Substitutions in a minibinder against a Pontibacter STAS/SEC14 domain-containing protein

A surface that mixes aromatic and aliphatic side chains with charges and exposed backbone asks a binder to cover nonpolar groups without stranding polar ones away from water. That was the problem for a 74-residue helical minibinder at this site on a STAS/SEC14 domain-containing protein from Pontibacter. All structures and binding effects here were predicted by computation, and none is an experimental result.

Target sequence: MVIFETPCVEISYVFQVSCLFIKWLSKPDTASFIEAHGAALQFSIDNPVVRSYCTDLTSIGSLTREQESWLSLEYYQKSYNKLKKDFFVAVIFSEEHFKAVVTNYQIPSALSPHPYVYFNYFTDQQEALHWLESIEKGQDLAFLSTVS

Starting binder: SLNIKVLRKLFRLLENQQDYAIENMIASSAQELLIDILEIEDPNDLDAIISKMKYYKKKHPELKDMVDIVLSQL

A model of the two together, with the target as the first chain:
């Protein structure tokens, strides 16, 4: 079920997984990026069952530094303050983008500033949705640490 | 491609270390392994990928648990 749509993004609710699927169709500017995430947060406020998110970056590659900073410094904390629960984010990269992520990996210097967000990374949509489905079925955090 | 699938498995284990002292200890050798797997000419050559993983496990014993988990899934 499509809940938000612009020329650059489609956000759908996936009932089987109780997740929002954010598919980027073309590179957004930061205002469009913020608007789409605002729609996702508002839907999550209105539908408390939603605690899982899948973001498909395969068509646009990396986010801008500004967009990543906004997520890290504002959006995740705002979302936790509104939702009062942990949430799960699957990110789907193209294979080429994932190679760059691996090559540029940097050792974390401190504990995560967002311990309430659980990330996992994929290059295959079916694997991403399977991971979120296993979380929705109540499998424990030990399953979250295993590879698909 | 198969190399990317293996890399995703290894990278998730590296990122999910709950002990930052352990993560700091293994990060350099783990990244070397990941980059060497990316550099394998045939991205679907399972034997080459396994050989690289076993080589790094022997050369860098701190990678043993990570490598063994992923090898068991192949």
């Amino acid at each position: 079920m499509v809940i938000f749509e612009t020329p650059c993004v489609e956000i759908s609710y996936v009932f089987q997984v109780s997740c929002l699927f954010i598919k980027w169709l073309s590179k957004p500017d930061t205002a469009s990026f913020i608007e789409a995430h605002g729609a996702a947060l508002q839907f999550s406020i209105d539908n408390p069952v939603v605690r899982s998110y899948c973001t498909d970056l395969t068509s646009i590659g990396s986010l801008t530094r500004e967009q990543e900073s906004w997520l890290s410094l504002e959006y995740y904390q705002k979302s936790y303050n509104k939702l009062k629960k942990d949430f799960f984010v699957a990110v789907i990269f193209s294979e080429e983008h994932f190679k760059a992520v691996v090559t540029n990996y940097q050792i974390p210097s401190a504990l995560s500033p967002h311990p309430y967000v659980y990330f996992n990374y994929f290059t295959d949509q079916q694997e991403a949705l399977h991971w979120l489905e296993s979380i929705e079925k109540g499998q424990d955090l030990a399953f979250l640490s295993t590879v698909s | 491609s198969l190399n990317i699938k293996v890399l995703r498995k290894l990278f998730r284990l590296l990122e999910n270390q709950q002990d930052y002292a352990i993560e700091n200890m293994i990060a350099s050798s783990a990244q070397e392994l990941l980059i060497d797997i990316l550099e394998i000419e045939d991205p679907n050559d399972l034997d080459a990928i396994i050989s690289k993983m076993k080589y790094y496990k022997k050369k860098h014993p701190e990678l043993k648990d990570m490598v063994d988990i992923v090898l068991s899934q192949l």

Each variant was made from the best design so far and compared with it. Substitutions always refer to the binder.

With Arg12Asn, predicted affinity rose, and the substitution was kept. In the binder's first helix, arginine had rested against target Asn120 and Ser145. Asparagine stayed beside Asn120 and reached target Tyr121, hydrogen bonding to its backbone. A short amide probably suited this exposed strand better than a long, flexible cation.

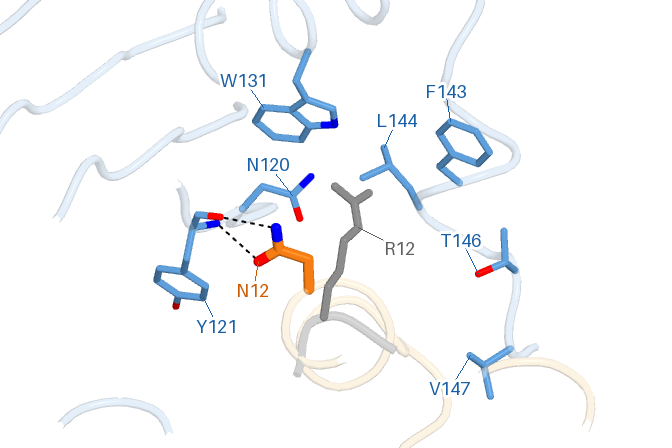
Arg12Asn, with the old side chain gray, the new one orange, and target residues including Asn120 and Tyr121 blue. Dashes in these pictures mark polar contacts in a single prediction; the text counts only contacts that most of the models share.

Ser1Tyr+Leu13Asn made predicted affinity fall sharply. The binder's Ser1 had formed a backbone hydrogen bond to target Glu95, while its Leu13 only grazed target Val147. The variant could not be placed reliably on the target, and these modest contacts did not reveal why.

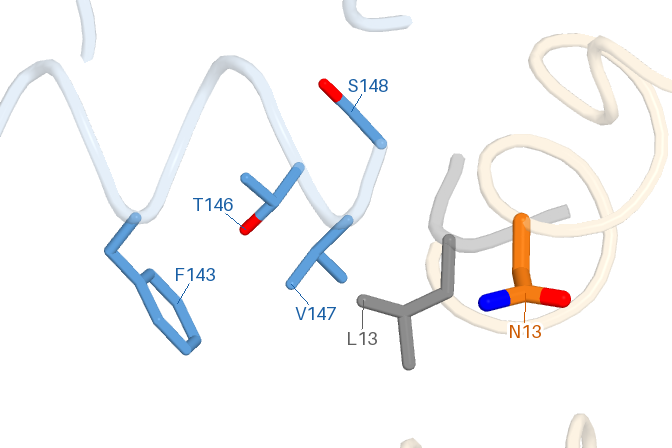
Leu13Asn near target Phe143, Thr146 and Val147.

Asn3Ala+Glu15Gln left predicted affinity about level. Binder position 3 had no lasting contact either way, and glutamine lay against target Tyr105 and Tyr121 as glutamate had. The charge at position 15 seemed dispensable in this background.

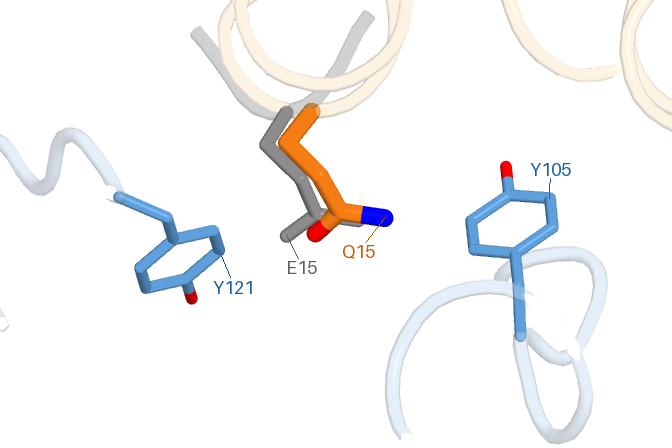
Glu15Gln beside target Tyr105 and Tyr121.

For Ile4Met, predicted affinity was essentially unchanged. Methionine kept the first helix in touch with target Glu95 and Lys99 and added Phe98, while binder Gln31 lost a hydrogen bond to the backbone of target Tyr105. The longer side chain brought no net benefit.

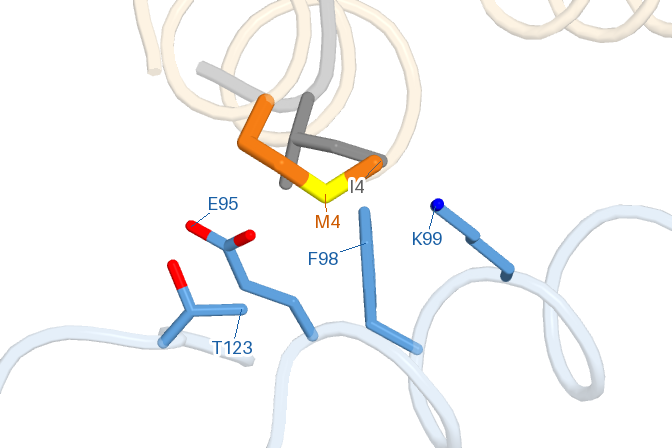
Ile4Met among target Glu95, Phe98, Lys99 and Thr123.

Asn24Arg+Leu34Met produced a rise in predicted affinity, and both second-helix substitutions were carried forward. Arginine settled against target Ile107, which asparagine had only brushed, and methionine took over leucine's contact with target Val102. Binder Gln31 gained a hydrogen bond to the Val102 backbone but left target Tyr105. Longer side chains may have seated the helix better, though their contributions were not separated.

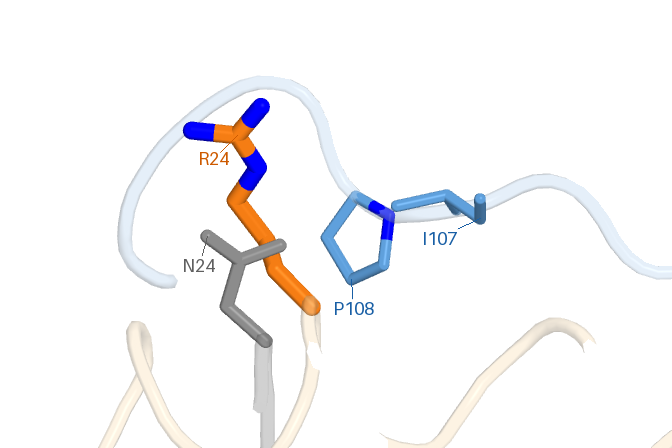
Asn24Arg beside target Ile107 and Pro108.

After Phe11Lys+Glu15Phe, predicted affinity fell steeply, and no dependable binding arrangement emerged. Binder Phe11 had nestled among target Phe98, Val101, Val102, Tyr105 and Tyr121, with binder Glu15 against the same tyrosines. Burying a lysine charge in that hydrophobic patch was a likely cost, although the new ring at position 15 could also have interfered.

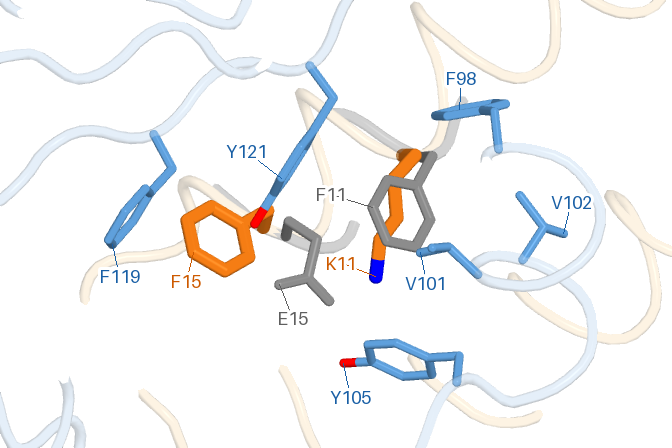
Phe11Lys+Glu15Phe with target Phe98, Val101, Val102, Tyr105 and Tyr121.

Leu7Ala raised predicted affinity and was retained. Leucine had touched target Val102, whereas alanine met target Phe98, and binder Leu38 now reached Val102. Removing bulk from the first helix may have let its neighbors fit more closely around the target helix.

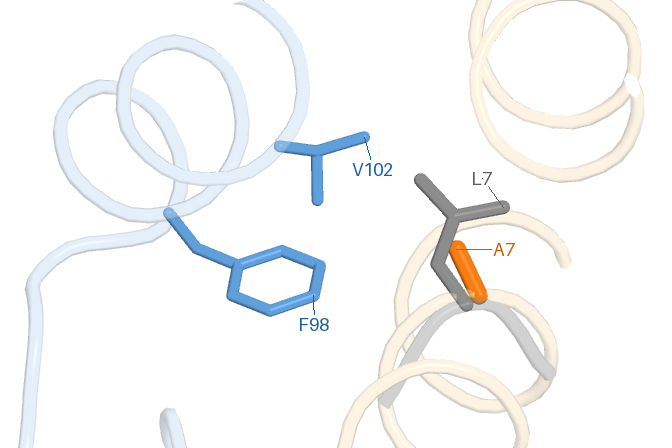
Leu7Ala next to target Phe98 and Val102.

Arg8Lys+Tyr20Asp brought a large fall in predicted affinity and left the binder's placement uncertain. Binder Arg8 had lain against target Phe98, Tyr121 and Phe122 and formed a salt bridge with Glu127. Binder Tyr20 had covered the target loop from Pro108 to Leu111, hydrogen bonding to its backbone. Lysine lacks arginine's flat guanidinium group and aspartate lacks tyrosine's ring, so either loss could have mattered.

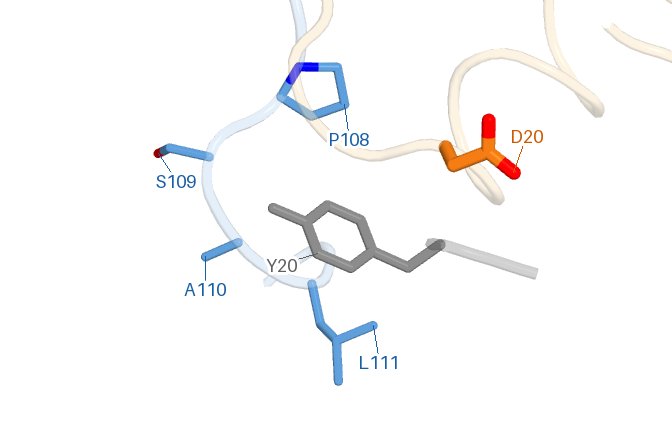
Tyr20Asp, overlaid on the earlier design's pose, beside target Pro108 to Leu111.

With Arg24Gln, predicted affinity hardly moved, so arginine stayed. Glutamine only skimmed target Ile107 and Pro108, giving up arginine's firmer contact with Ile107. That contact was apparently worth little, hinting that binder Met34 contributed to the earlier paired gain.

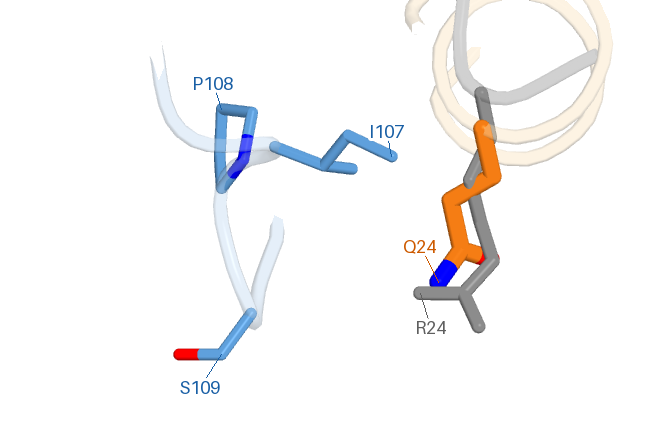
Arg24Gln near target Ile107, Pro108 and Ser109.

Asn16Thr+Gln73Glu lowered predicted affinity. Binder Asn16 had hydrogen bonded to target Asn120 and the backbone of Phe119, and touched Val147. Threonine scarcely reached Phe119. Binder position 73 had no steady contact before or after, making the lost amide the more visible explanation, but the added charge could not be excluded.

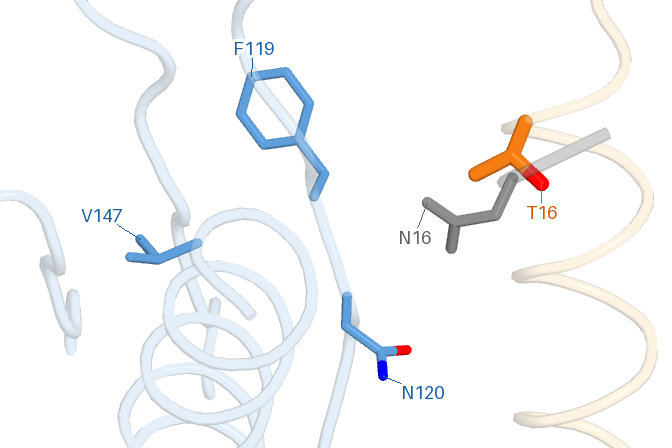
Asn16Thr with target Phe119, Asn120 and Val147.

For Phe11His+Gln31Ile, predicted affinity fell a long way. The smaller, more polar histidine retained target Phe98 and Tyr121 but lost Val101 and Tyr105. Isoleucine touched target Tyr105 but could not reproduce glutamine's hydrogen bonds to the Val102 and Thr103 backbone. Binder Asn16 also lost its bond to target Asn120, so both nonpolar and polar losses probably contributed.

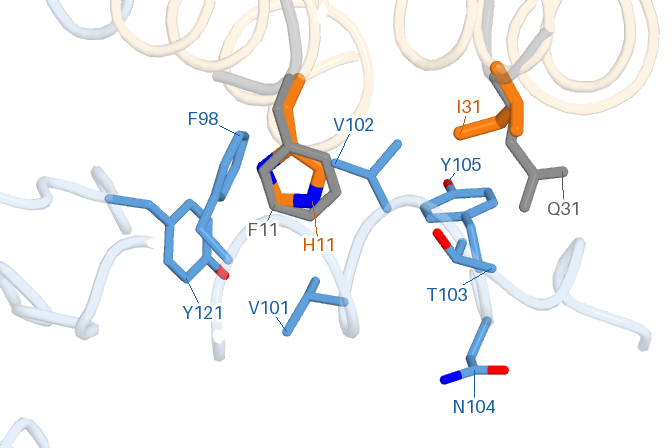
Phe11His+Gln31Ile among target Phe98, Val101 to Tyr105, and Tyr121.

Arg8Leu sent predicted affinity far down, with no reliable bound structure. Leucine offered a hydrophobic surface for the target's aromatic rings but no means of pairing with target Glu127. This single substitution showed that position 8 mattered in its own right.

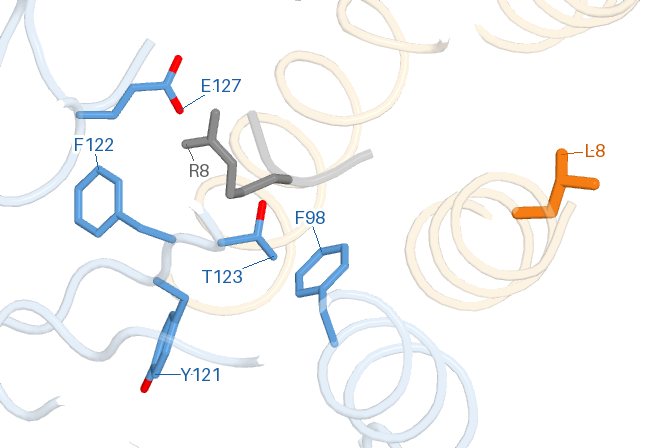
Arg8Leu, overlaid on the earlier design's pose, near target Phe98, Tyr121, Phe122 and Glu127.

With Arg8Tyr, predicted affinity again fell heavily, and the binder had no well-defined position. A flat ring with a hydroxyl was therefore no replacement either. The site between the target's aromatic residues and Glu127 appeared to need arginine's combination of reach, shape and positive charge.

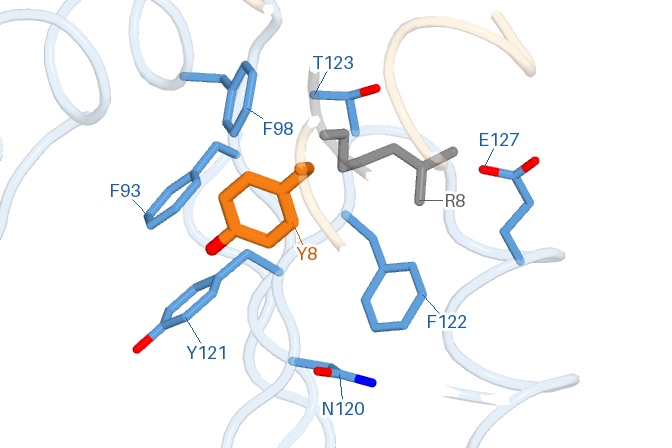
Arg8Tyr, overlaid on the earlier design's pose, near target Phe98, Tyr121, Phe122 and Glu127.

Glu23Lys+Leu46Ile made predicted affinity rise, and both were kept. In the second helix, glutamate had hydrogen bonded to target Tyr105 and touched Pro108. Lysine lay against target Ile107 instead, and binder Glu15 took up hydrogen bonding to Tyr105. This rearrangement plausibly helped, although position 46, without steady target contact in the third helix, might have acted through the binder's fold.

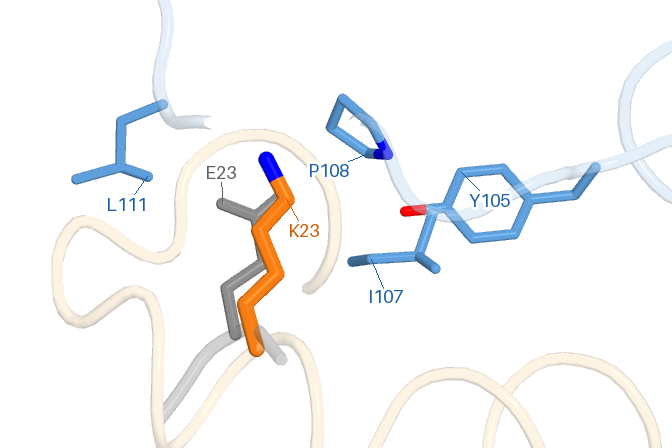
Glu23Lys beside target Tyr105, Ile107 and Pro108.

Under Lys23Arg+Gln73Glu, predicted affinity fell. Arginine met target Pro108 in place of Ile107, and glutamate lost a hydrogen bond that binder Gln73 by then made to target Ser145. Binder Ile4 also slipped off target Phe98. Gln73Glu had now appeared in two unfavorable pairs, which cast suspicion on it without isolating its effect.

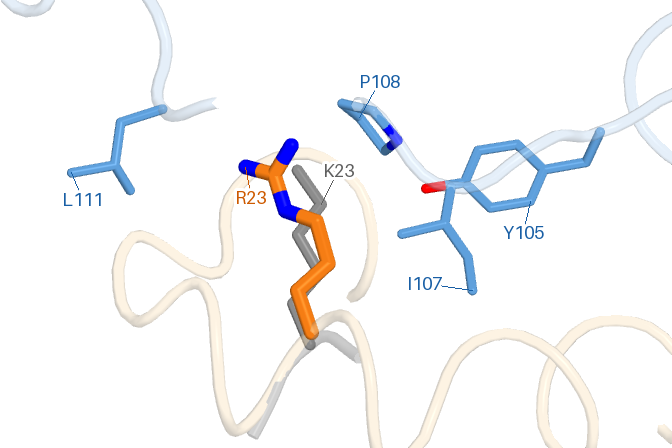
Lys23Arg beside target Tyr105, Ile107 and Pro108.

Ile4Tyr+Lys9Thr made no appreciable difference to predicted affinity. Tyrosine held target Glu95 and Phe98 but released Lys99 and Thr123, and threonine lost lysine's hydrogen bond to the target Thr146 backbone. Binder Arg8 also left target Tyr121. New contacts, from binder Lys5 to target Glu127 and binder Leu38 to target Phe98, may have compensated.

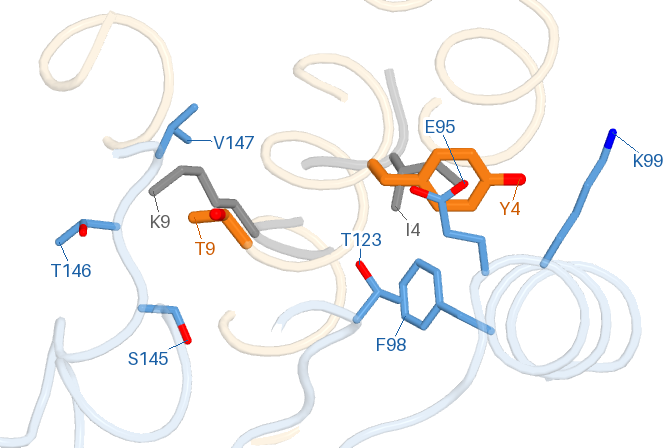
Ile4Tyr+Lys9Thr with target Glu95, Phe98, Lys99, Thr123 and Thr146.

Ile4Tyr+Phe11Leu led to a fall in predicted affinity. Tyrosine made the same contacts as in the preceding, neutral variant, pointing to position 11 as the likelier cause. Leucine still met target Phe98, Tyr105 and Tyr121 but missed Val101, suggesting that this patch rewarded the size and shape of a phenyl ring as well as its hydrophobicity.

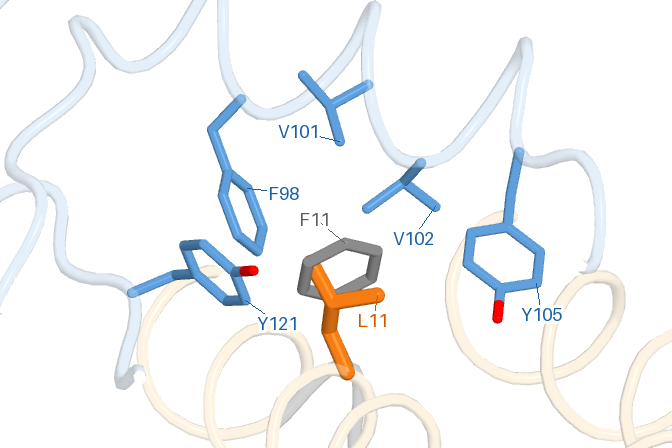
Phe11Leu among target Phe98, Val101, Tyr105 and Tyr121.

With Ile4Val, predicted affinity held steady. The shorter side chain kept target Glu95 and Thr123 but lost Phe98 and Lys99, while binder Ser1 gained a hydrogen bond to Glu95. Position 4 again seemed tolerant of changes in size.

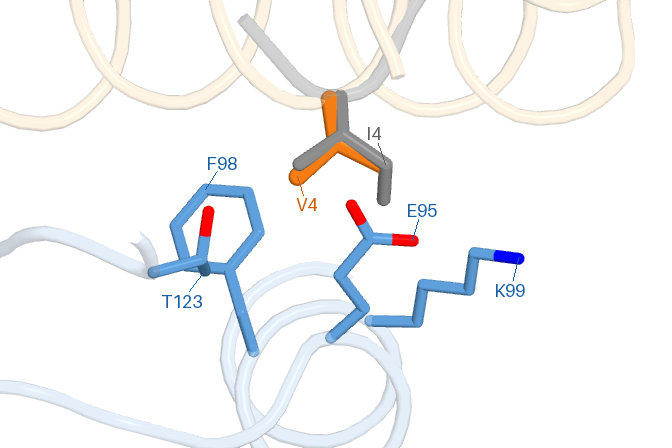
Ile4Val near target Glu95, Phe98, Lys99 and Thr123.

Leu13Val+Leu38Asp caused a steep fall in predicted affinity. Binder position 13 had no lasting contact with either side chain. Leu38, in the binder's second helix, had rested on target Lys99 and Val102, which aspartate hardly reached. Losing that nonpolar cover was the probable cost, despite the nearby lysine charge, though valine could also have weakened the first helix.

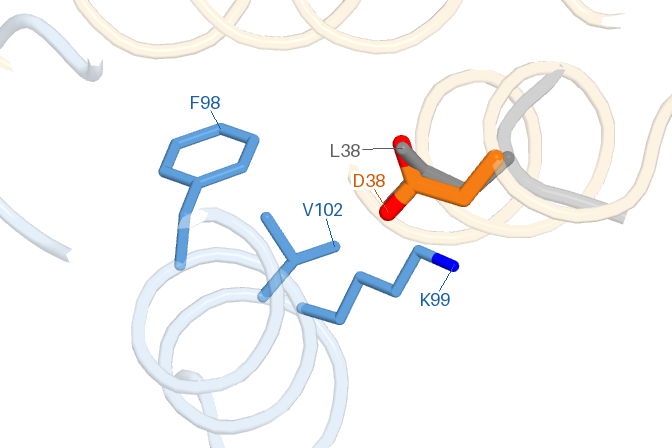
Leu38Asp facing target Phe98, Lys99 and Val102.

The best design overall carried Leu7Ala+Arg12Asn+Glu23Lys+Asn24Arg+Leu34Met+Leu46Ile. Its predicted affinity was far above that of the start, and its interface was modelled with confidence.

Final binder: SLNIKVARKLFNLLENQQDYAIKRMIASSAQELMIDILEIEDPNDIDAIISKMKYYKKKHPELKDMVDIVLSQL

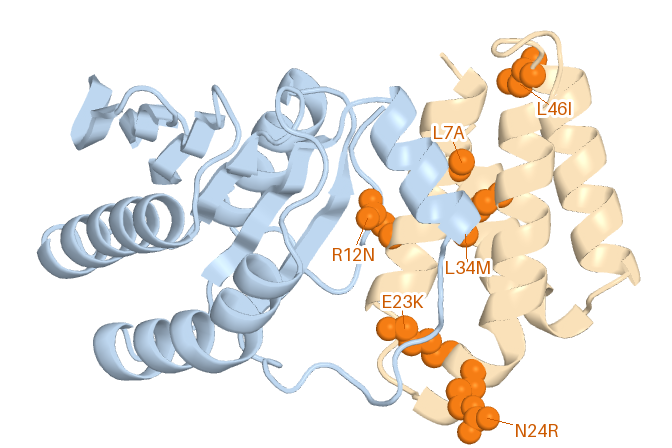
The final complex, with the target pale blue, the binder pale orange, and side chains that differ from the start as orange spheres.

The predictions favored a binder anchored by its first helix, with phenylalanine at position 11 in the patch formed by target Phe98, Val101, Tyr105 and Tyr121, and arginine at 8 reaching across aromatic residues to target Glu127. Around these they preferred a small residue at 7 and asparagine at 12, and probably at 16, for hydrogen bonding to the target strand.

On the binder's second helix, where the evidence came mostly from paired substitutions, they favored tyrosine at 20 over the target loop, lysine at 23, glutamine at 31 for backbone hydrogen bonds, and nonpolar residues at 34 and 38 against target Val102. Binder positions 4 and 24 allowed some variety. The changes to avoid were replacing Arg8, putting a smaller or polar side chain at 11 and, less certainly, introducing acidic residues at 20, 38 or 73.